Mutating a helical minibinder against a RelE/ParE family toxin

The starting design, an 81-residue minibinder, sat with its second and third helices against a type II toxin-antitoxin system RelE/ParE family toxin.

Target sequence: MKVRYEDEALSLVETNQAHRLRLPVQVVQAARRKLRLLREVADERDLHAMASLHYEKLKGKMDGKRSIRINTQWRIILTIDQDCEPLELVILEISNHYE

Starting design: NREILSIFRIRFRRLRRLVESGADSEVFLKRFFELEDFQDRYSRSSDGSDDALYVLSRMNSNLDFVQPLLLVAMRRERAAQ

Folding the sequences together gives this model.
Amino acid sequence: MKVRYEDEALSLVETNQAHRLRLPVQVVQAARRKLRLLREVADERDLHAMASLHYEKLKGKMDGKRSIRINTQWRIILTIDQDCEPLELVILEISNHYE
Amino acid sequence: NREILSIFRIRFRRLRRLVESGADSEVFLKRFFELEDFQDRYSRSSDGSDDALYVLSRMNSNLDFVQPLLLVAMRRERAAQ
């Protein structure tokens, strides 16, 4: 699927400037691998089929957002932009807060 | 630390064999994510020494090396449908 960032500062995660995000090195590395995977999948059904991604819809304050797992502490928070054709994944944050 | 890297390398070689033998993407992606989790658990429990950082760096290099091969295999699987 096509991937974009809501905040362009987050796009640094895929660049040689990722250290500016002040994320743990292994989180940056794993996030890059997950973002490459997101670009490879065809649609949301593929995301649901990958049990190890822990793709889930969030609730409460995060209603309408989705998450995928980076590791036991970190997730990528994203939405789907329904107004785009083809549909796009919009990366909102890389977070260690999962509520 | 030598032992941790050895365990990782054994599992890494098994992942490569799965991809090369044409395993389904569900199977090899599960193994790939298990290796990432292995690295994460080691990172969280490590003492931050130069030796531990070297081990983590080697794990990352292997994971970065194999991912393009996994993505090619996923594309090939999708094209065969």
């Amino acid at each position: 699927m096509k991937v974009r960032y809501e905040d362009e500062a987050l796009s640094l995660v895929e660049t040689n400037q990722a250290h500016r995000l002040r994320l743990p090195v292994q989180v940056v590395q794993a996030a890059r691998r997950k973002l490459r995977l997101l670009r490879e999948v065809a649609d949301e059904r593929d995301l649901h089929a990958m049990a190890s991604l822990h793709y889930e819809k969030l609730k409460g304050k995060m209603d309408g957002k989705r998450s995928i797992r980076i590791n036991t502490q970190w997730r990528i928070i994203l939405t789907i932009d329904q107004d785009c054709e083809p549909l796009e994944l919009v990366i909102l944050e890389i977070s260690n807060h999962y509520e | 630390n030598r032992e941790i890297l050895s365990i990782f390398r054994i599992r890494f070689r098994r992942l490569r064999r799965l991809v090369e033998s044409g395993a389904d993407s569900e199977v090899f992606l599960k193994r790939f994510f298990e290796l990432e989790d292995f690295q994460d658990r080691y990172s969280r429990s490590s003492d931050g020494s130069d030796d531990a950082l070297y081990v983590l760096s080697r794990m990352n290099s292997n994971l970065d090396f194999v991912q393009p091969l996994l993505l090619v295999a996923m594309r090939r699987e999708r094209a065969a449908q």

On binder helix 2, Phe33 nestled among target Lys34, Leu37, Ser52 and Leu53, Glu36 formed salt bridges with target Arg33 and Lys34, and Asp37 paired with target Arg69. Helix 3 ran along a target helix, its Gln67 hydrogen-bonding to target Arg33 and Arg36, and its Arg75 and Arg78 meeting target Glu40. All structures and binding effects described here were computed, not measured.

1. S43Q/R44N/L63W was predicted to impair binding severely relative to the starting design. Binder Ser43 and Arg44 had hydrogen-bonded to target Gln26 and Thr72, respectively, while Leu63 lay against target Arg33. The variant could not be placed reliably. Tryptophan may have crowded that arginine, but the three effects could not be separated.

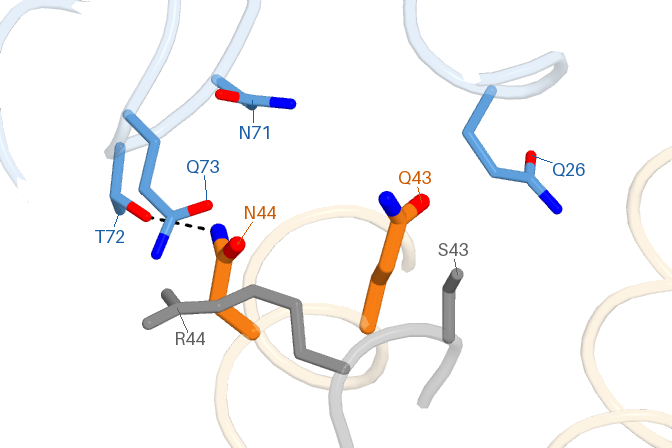
R44N and S43Q near target Gln26, Thr72 and Gln73, with old side chains in gray, new ones in orange and target residues in blue. Throughout, dashed lines are the polar contacts of just the one model drawn; the text goes by what most predictions agree on, which may be fewer bonds.

2. With L71F, computed binding fell steeply. Leu71, on binder helix 3, had rested against target Leu37 and Glu40, and the variant had no well-defined binding mode. The larger, stiffer ring was perhaps hard to accommodate in this sequence background.

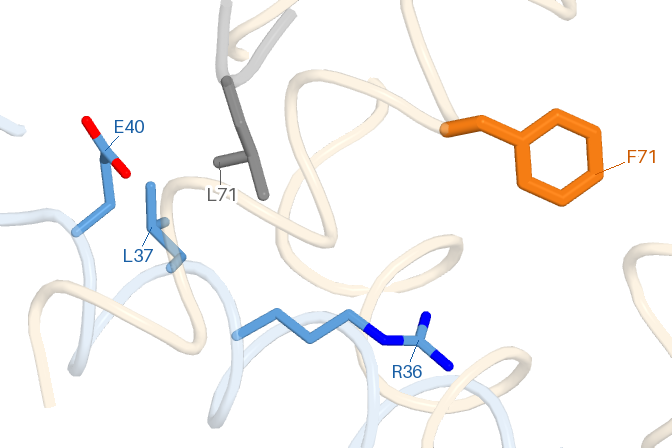
L71F overlaid on the earlier pose, beside target Arg36, Leu37 and Glu40.

3. F33L/E36Y/Q67D badly underperformed the starting design in silico. It shrank the binder's aromatic contact near target Leu37, removed the charge paired with target Arg33 and Lys34, and replaced the amide bonded to the target's Arg33 backbone. No dependable complex emerged, and any of these changes could have contributed.

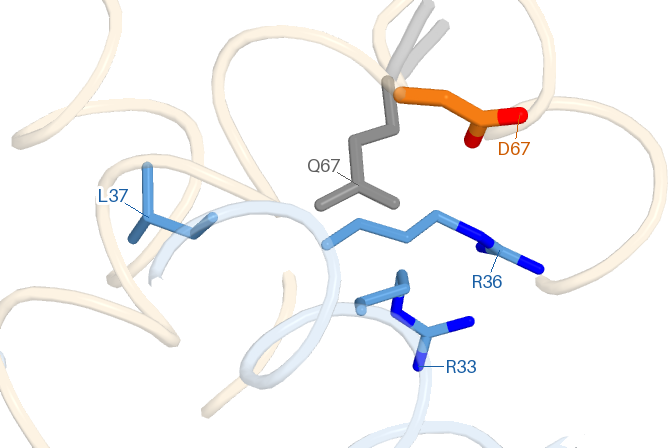
Q67D overlaid on the earlier pose, beside target Arg33, Arg36 and Leu37.

4. P68A was predicted to improve binding and became the running best. Neither residue at this helix 3 position touched the target consistently. Proline lacks the backbone NH used in helical hydrogen bonding, so alanine plausibly steadied the helix next to binder Gln67. Elsewhere, binder Glu26 reached target Ala51 and Leu29 met target Leu37, while binder Asp40 and Arg44 lost hydrogen bonds to target Asn71 and Thr72.

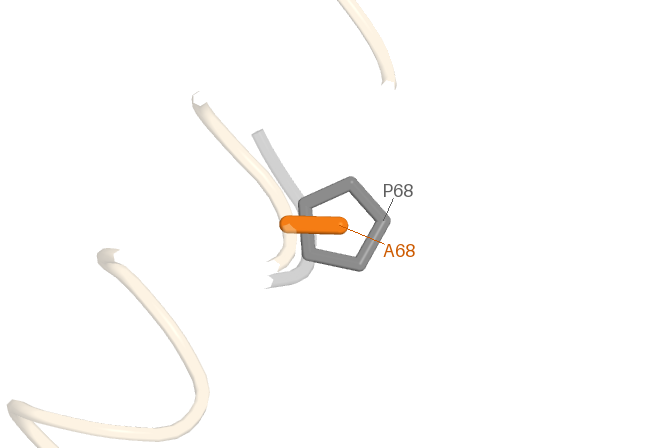
P68A, with no target residue near enough to be drawn.

5. Adding D64N/L70M raised computed binding, and both mutations were carried forward. On binder helix 3, Asp64 had formed salt bridges with target Arg33 and Arg36, whereas Asn64 hydrogen-bonded to target Gln29 and Arg33. Binder Gln39 also gained a bond to target Arg33, Arg44 recovered its bond to target Thr72, and Glu26 lost its contacts. An amide that both donates and accepts hydrogen bonds may suit this spot, although Met70, which like Leu70 made no persistent contact, could have helped indirectly.

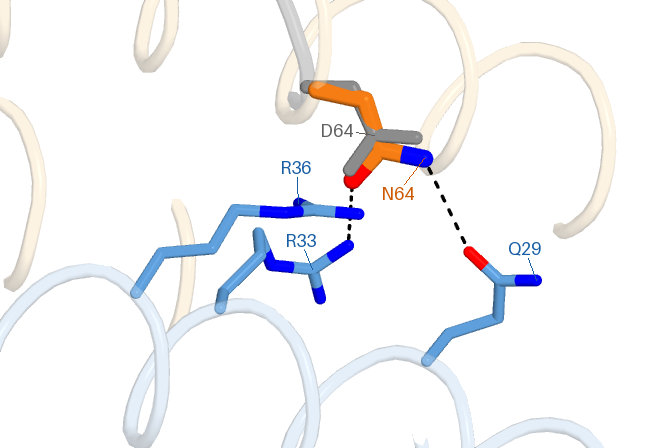
D64N with target Gln29, Arg33 and Arg36.

6. F32I/F33I/D40P was far less likely to bind than the running best, by the model. Binder Phe32 had only grazed target Arg33, but Phe33 had covered target Leu37, Ser52 and Leu53, and Asp40 had touched target Asn71. The variant's placement was uncertain. Two β-branched residues and a proline could have weakened helix 2, besides removing its aromatic contact.

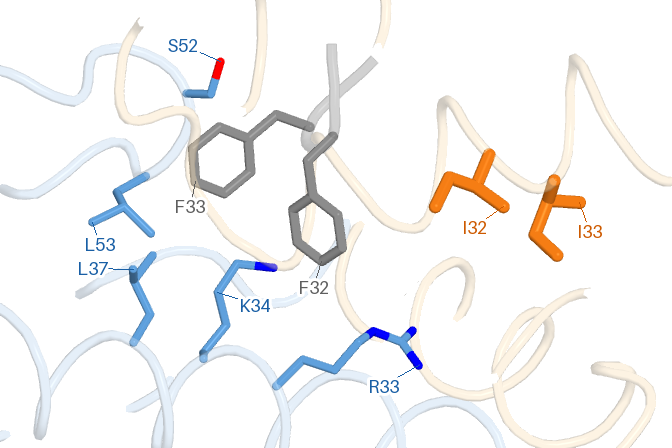
F33I and F32I overlaid on the earlier pose, near target Arg33, Leu37, Ser52 and Leu53.

7. D37G sent computed binding sharply down. In the running best, binder Asp37 only brushed target Arg69, yet without it the model found no convincing arrangement. So faint a contact hardly explains the loss; flexible glycine may instead have destabilized helix 2.

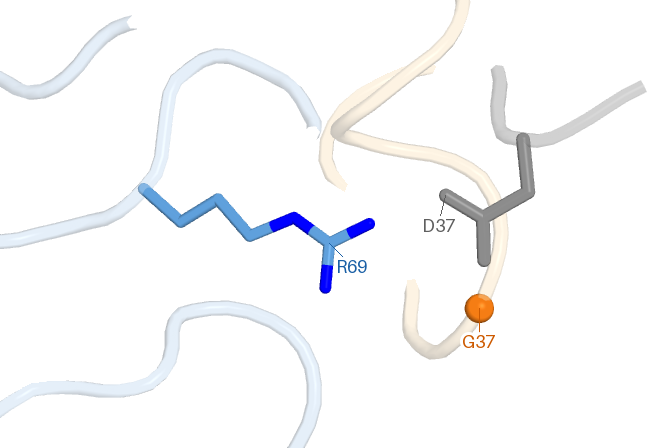
D37G overlaid on the earlier pose, near target Arg69.

8. S43N/S61R/L71F outperformed the running best in silico and replaced it. Binder Leu71 had by then touched only target Glu40, whereas Phe71 spread across target Arg36, Leu37 and Glu40. Binder Asn43 met target Gln26 more fully than serine had, and position 61 stayed off the interface. Binder Asn64 traded target Gln29 for Arg36, and Met74 lost its contacts. Since L71F alone had fared badly in variant 2, its effect probably depended on context, perhaps the removal of Pro68 one turn away, though the accompanying mutations may have supplied the gain.

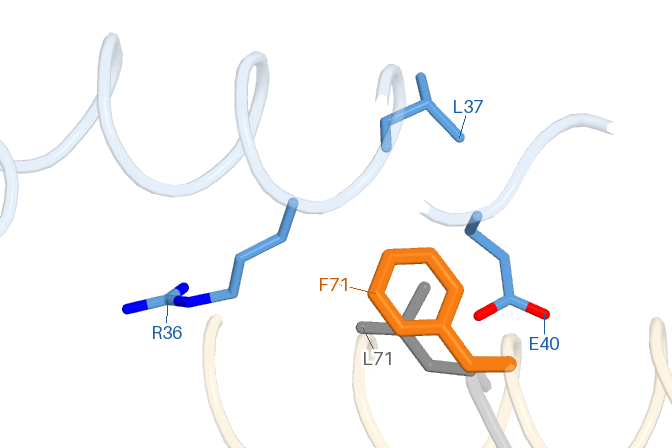
L71F with target Arg36, Leu37 and Glu40.

9. N43Q/N64L was predicted to impair binding greatly. Binder Gln43 kept the contact with target Gln26, but Leu64 merely leaned on target Arg33, where Asn64 had hydrogen-bonded to both Arg33 and Arg36. Taking a polar partner from those arginines seemed the likelier cause, though it was not tested alone.

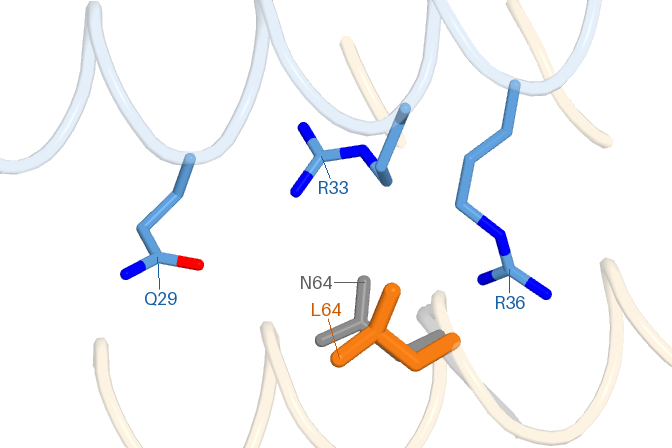
N64L with target Gln29, Arg33 and Arg36.

10. F33R lowered computed binding. The binder's phenylalanine had contacted target Lys34, Leu37, Ser52 and Leu53, and arginine retained only Ser52. A positive charge presumably suited the two leucines and the lysine poorly, and a new hydrogen bond from binder Arg44 to target Gln73 did not make up the difference.

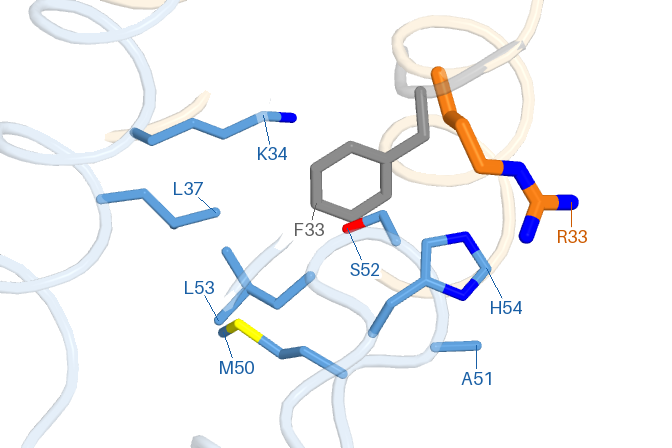
F33R with target Lys34, Leu37, Ser52 and Leu53.

11. L56T/R78P underperformed the running best by a wide margin in silico. Binder Leu56 had touched target Gln26, and Arg78 had held target Glu40 through a salt bridge and a bond to its backbone. Neither replacement kept a lasting contact, and binder Gln67 lost its bond to target Arg36. Helix 3 had probably loosened at two distant points, with proline perhaps distorting it as well.

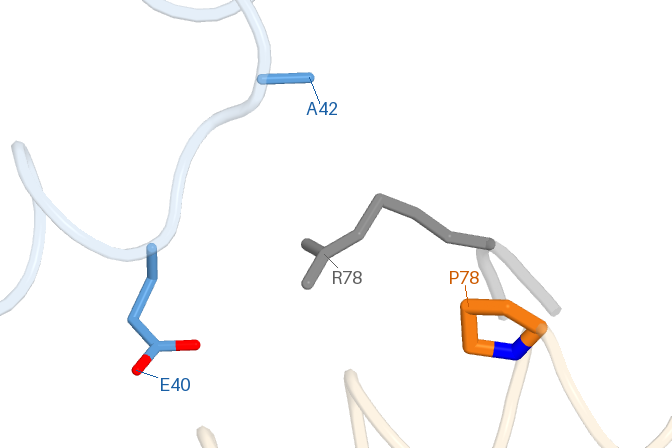
R78P with target Glu40 and Ala42.

12. N1D/D40E left computed binding essentially unchanged and was not kept. Binder residue 1 lay in a loop, without stable target contact in either form. The longer Glu40 on binder helix 2 preserved the contacts with target Asn71 and Thr72, adding a salt bridge to target Arg69 and a bond to the Thr72 backbone. These extra contacts brought no evident benefit, possibly because desolvating and ordering the side chain offset them.

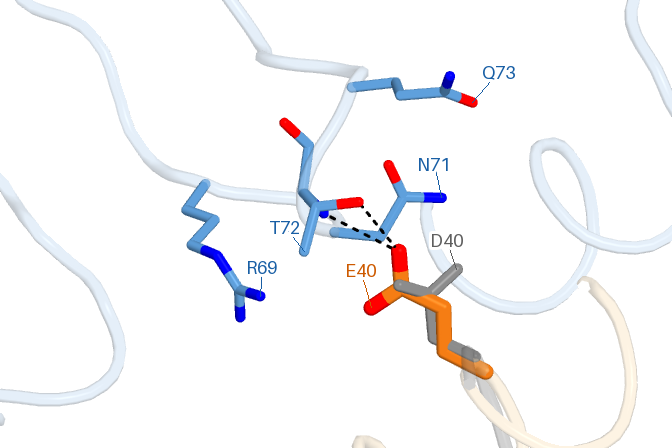
D40E with target Arg69, Asn71, Thr72 and Gln73.

13. F71Y made the design much less likely to bind, by the model. Binder Tyr71 still lay across target Arg36, Leu37 and Glu40, and even hydrogen-bonded to the Leu37 backbone. However, binder Asn64 and Gln67 both lost their bonds to target Arg36, suggesting that accommodating the hydroxyl disturbed a more valuable network.

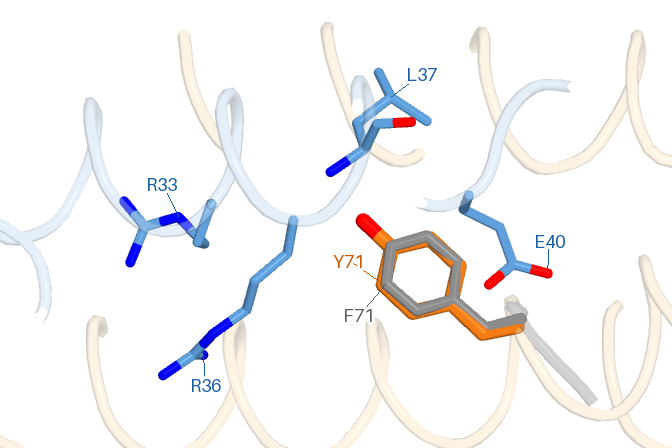
F71Y with target Arg33, Arg36, Leu37 and Glu40.

14. For F32E/D37W, computed binding dropped far below that of the running best. Binder Phe32 had been marginal against target Arg33, while Asp37 had formed a salt bridge with target Arg69. The predicted complex was too uncertain to interpret. Tryptophan could not supply that ion pair, and glutamate in place of Phe32 may have upset the binder's own packing.

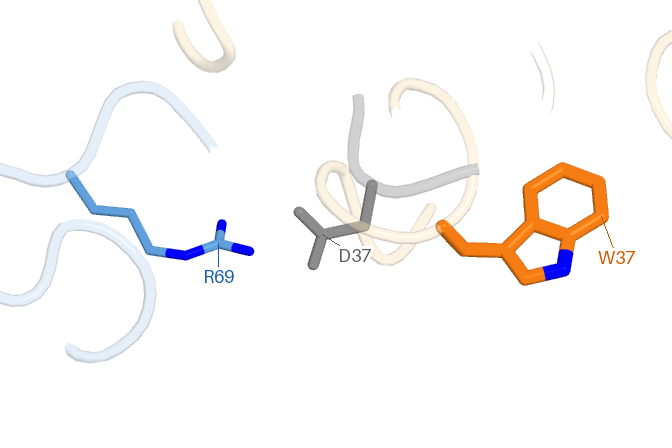
D37W overlaid on the earlier pose, near target Arg69.

15. R44D/Q67N/R78N was predicted to impair binding heavily. Binder Asp44 and Asn78 scarcely reached target Thr72 and Glu40, to which the arginines had bonded. Binder Asn67 still touched target Arg33 but lacked glutamine's hydrogen bonds to that residue's backbone and to target Arg36. All three side chains were shorter, so lost reach was a plausible common cause.

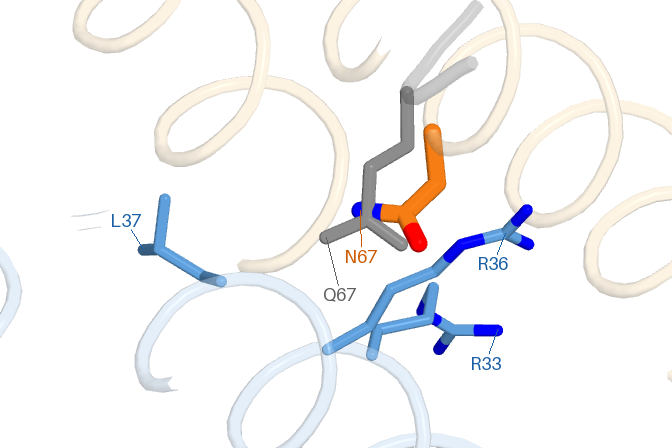
Q67N with target Arg33, Arg36 and Leu37.

16. Q67D alone greatly underperformed in silico. Binder Asp67 gained a salt bridge with target Arg36 but lost the bond to the target's Arg33 backbone, and binder Gln39 and Asn64 lost bonds to target Arg33 and Arg36, respectively. A carboxylate cannot donate a hydrogen bond to a backbone carbonyl. Together with variant 15, this suggested that glutamine's length and amide mattered more than complementary charge.

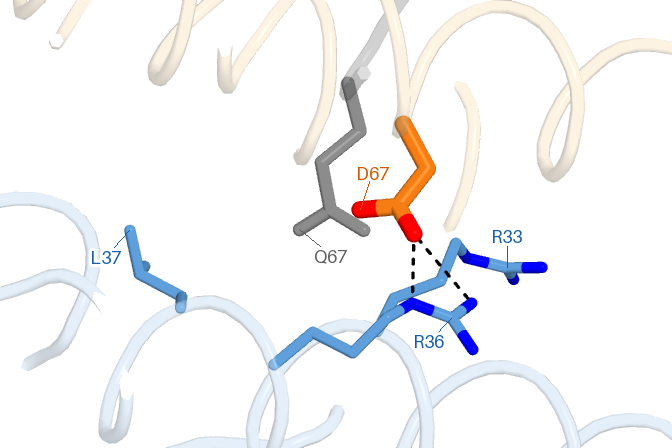
Q67D with target Arg33, Arg36 and Leu37.

17. With D40S/L63R/R78E, the model made binding far less likely. Binder Asp40 had contacted target Asn71 and Thr72, Leu63 had lain against target Arg33, and Arg78 had paired with target Glu40. No trustworthy placement was found, but in the earlier arrangement binder Arg63 and Glu78 would each have faced a like charge, making repulsion a reasonable explanation.

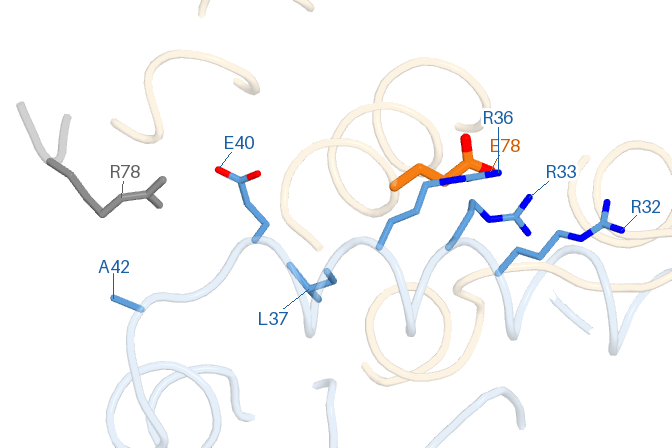
R78E overlaid on the earlier pose, near target Arg36, Leu37, Glu40 and Ala42.

The best design overall was variant 8, which carried S43N/S61R/D64N/P68A/L70M/L71F. It far outperformed the starting design in silico, and its interface was predicted with confidence.

Final design: NREILSIFRIRFRRLRRLVESGADSEVFLKRFFELEDFQDRYNRSSDGSDDALYVLSRMNRNLNFVQALMFVAMRRERAAQ

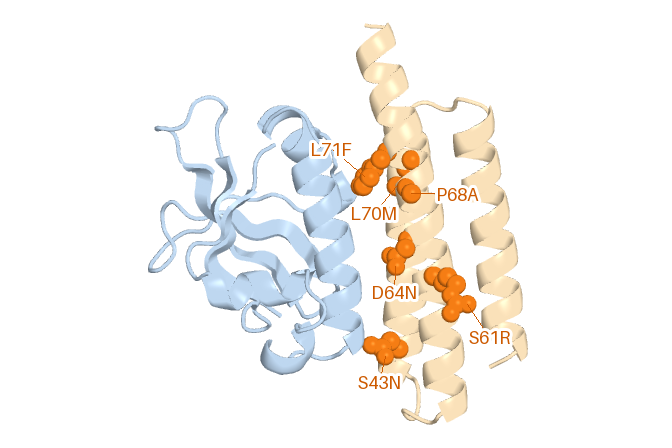
The final complex, with the target in pale blue, the binder in pale orange and side chains that differ from the start as orange spheres.

Against this target, the predictions favored a binder that surrounded target Arg33 and Arg36 with well-placed polar partners: amides at binder positions 39, 60 and 64, glutamine in particular at 67, and Glu36 bridging target Arg33 and Lys34. They also favored phenylalanine at binder position 33 for the patch around target Leu37 and Leu53. The best design kept Asp37 opposite target Arg69, and Arg75 and Arg78 opposite target Glu40. Alanine was preferred to proline at binder position 68, and Phe71 was accommodated in the later background, where tyrosine was not. The changes to avoid, some seen only in combination, were glycine or proline in the contacting helices, shortened hydrogen-bonding side chains, charge on the hydrophobic patch, and like charges facing each other. An added salt bridge or hydrogen bond did not ensure better computed binding, least of all when the network around the target's arginines was disturbed.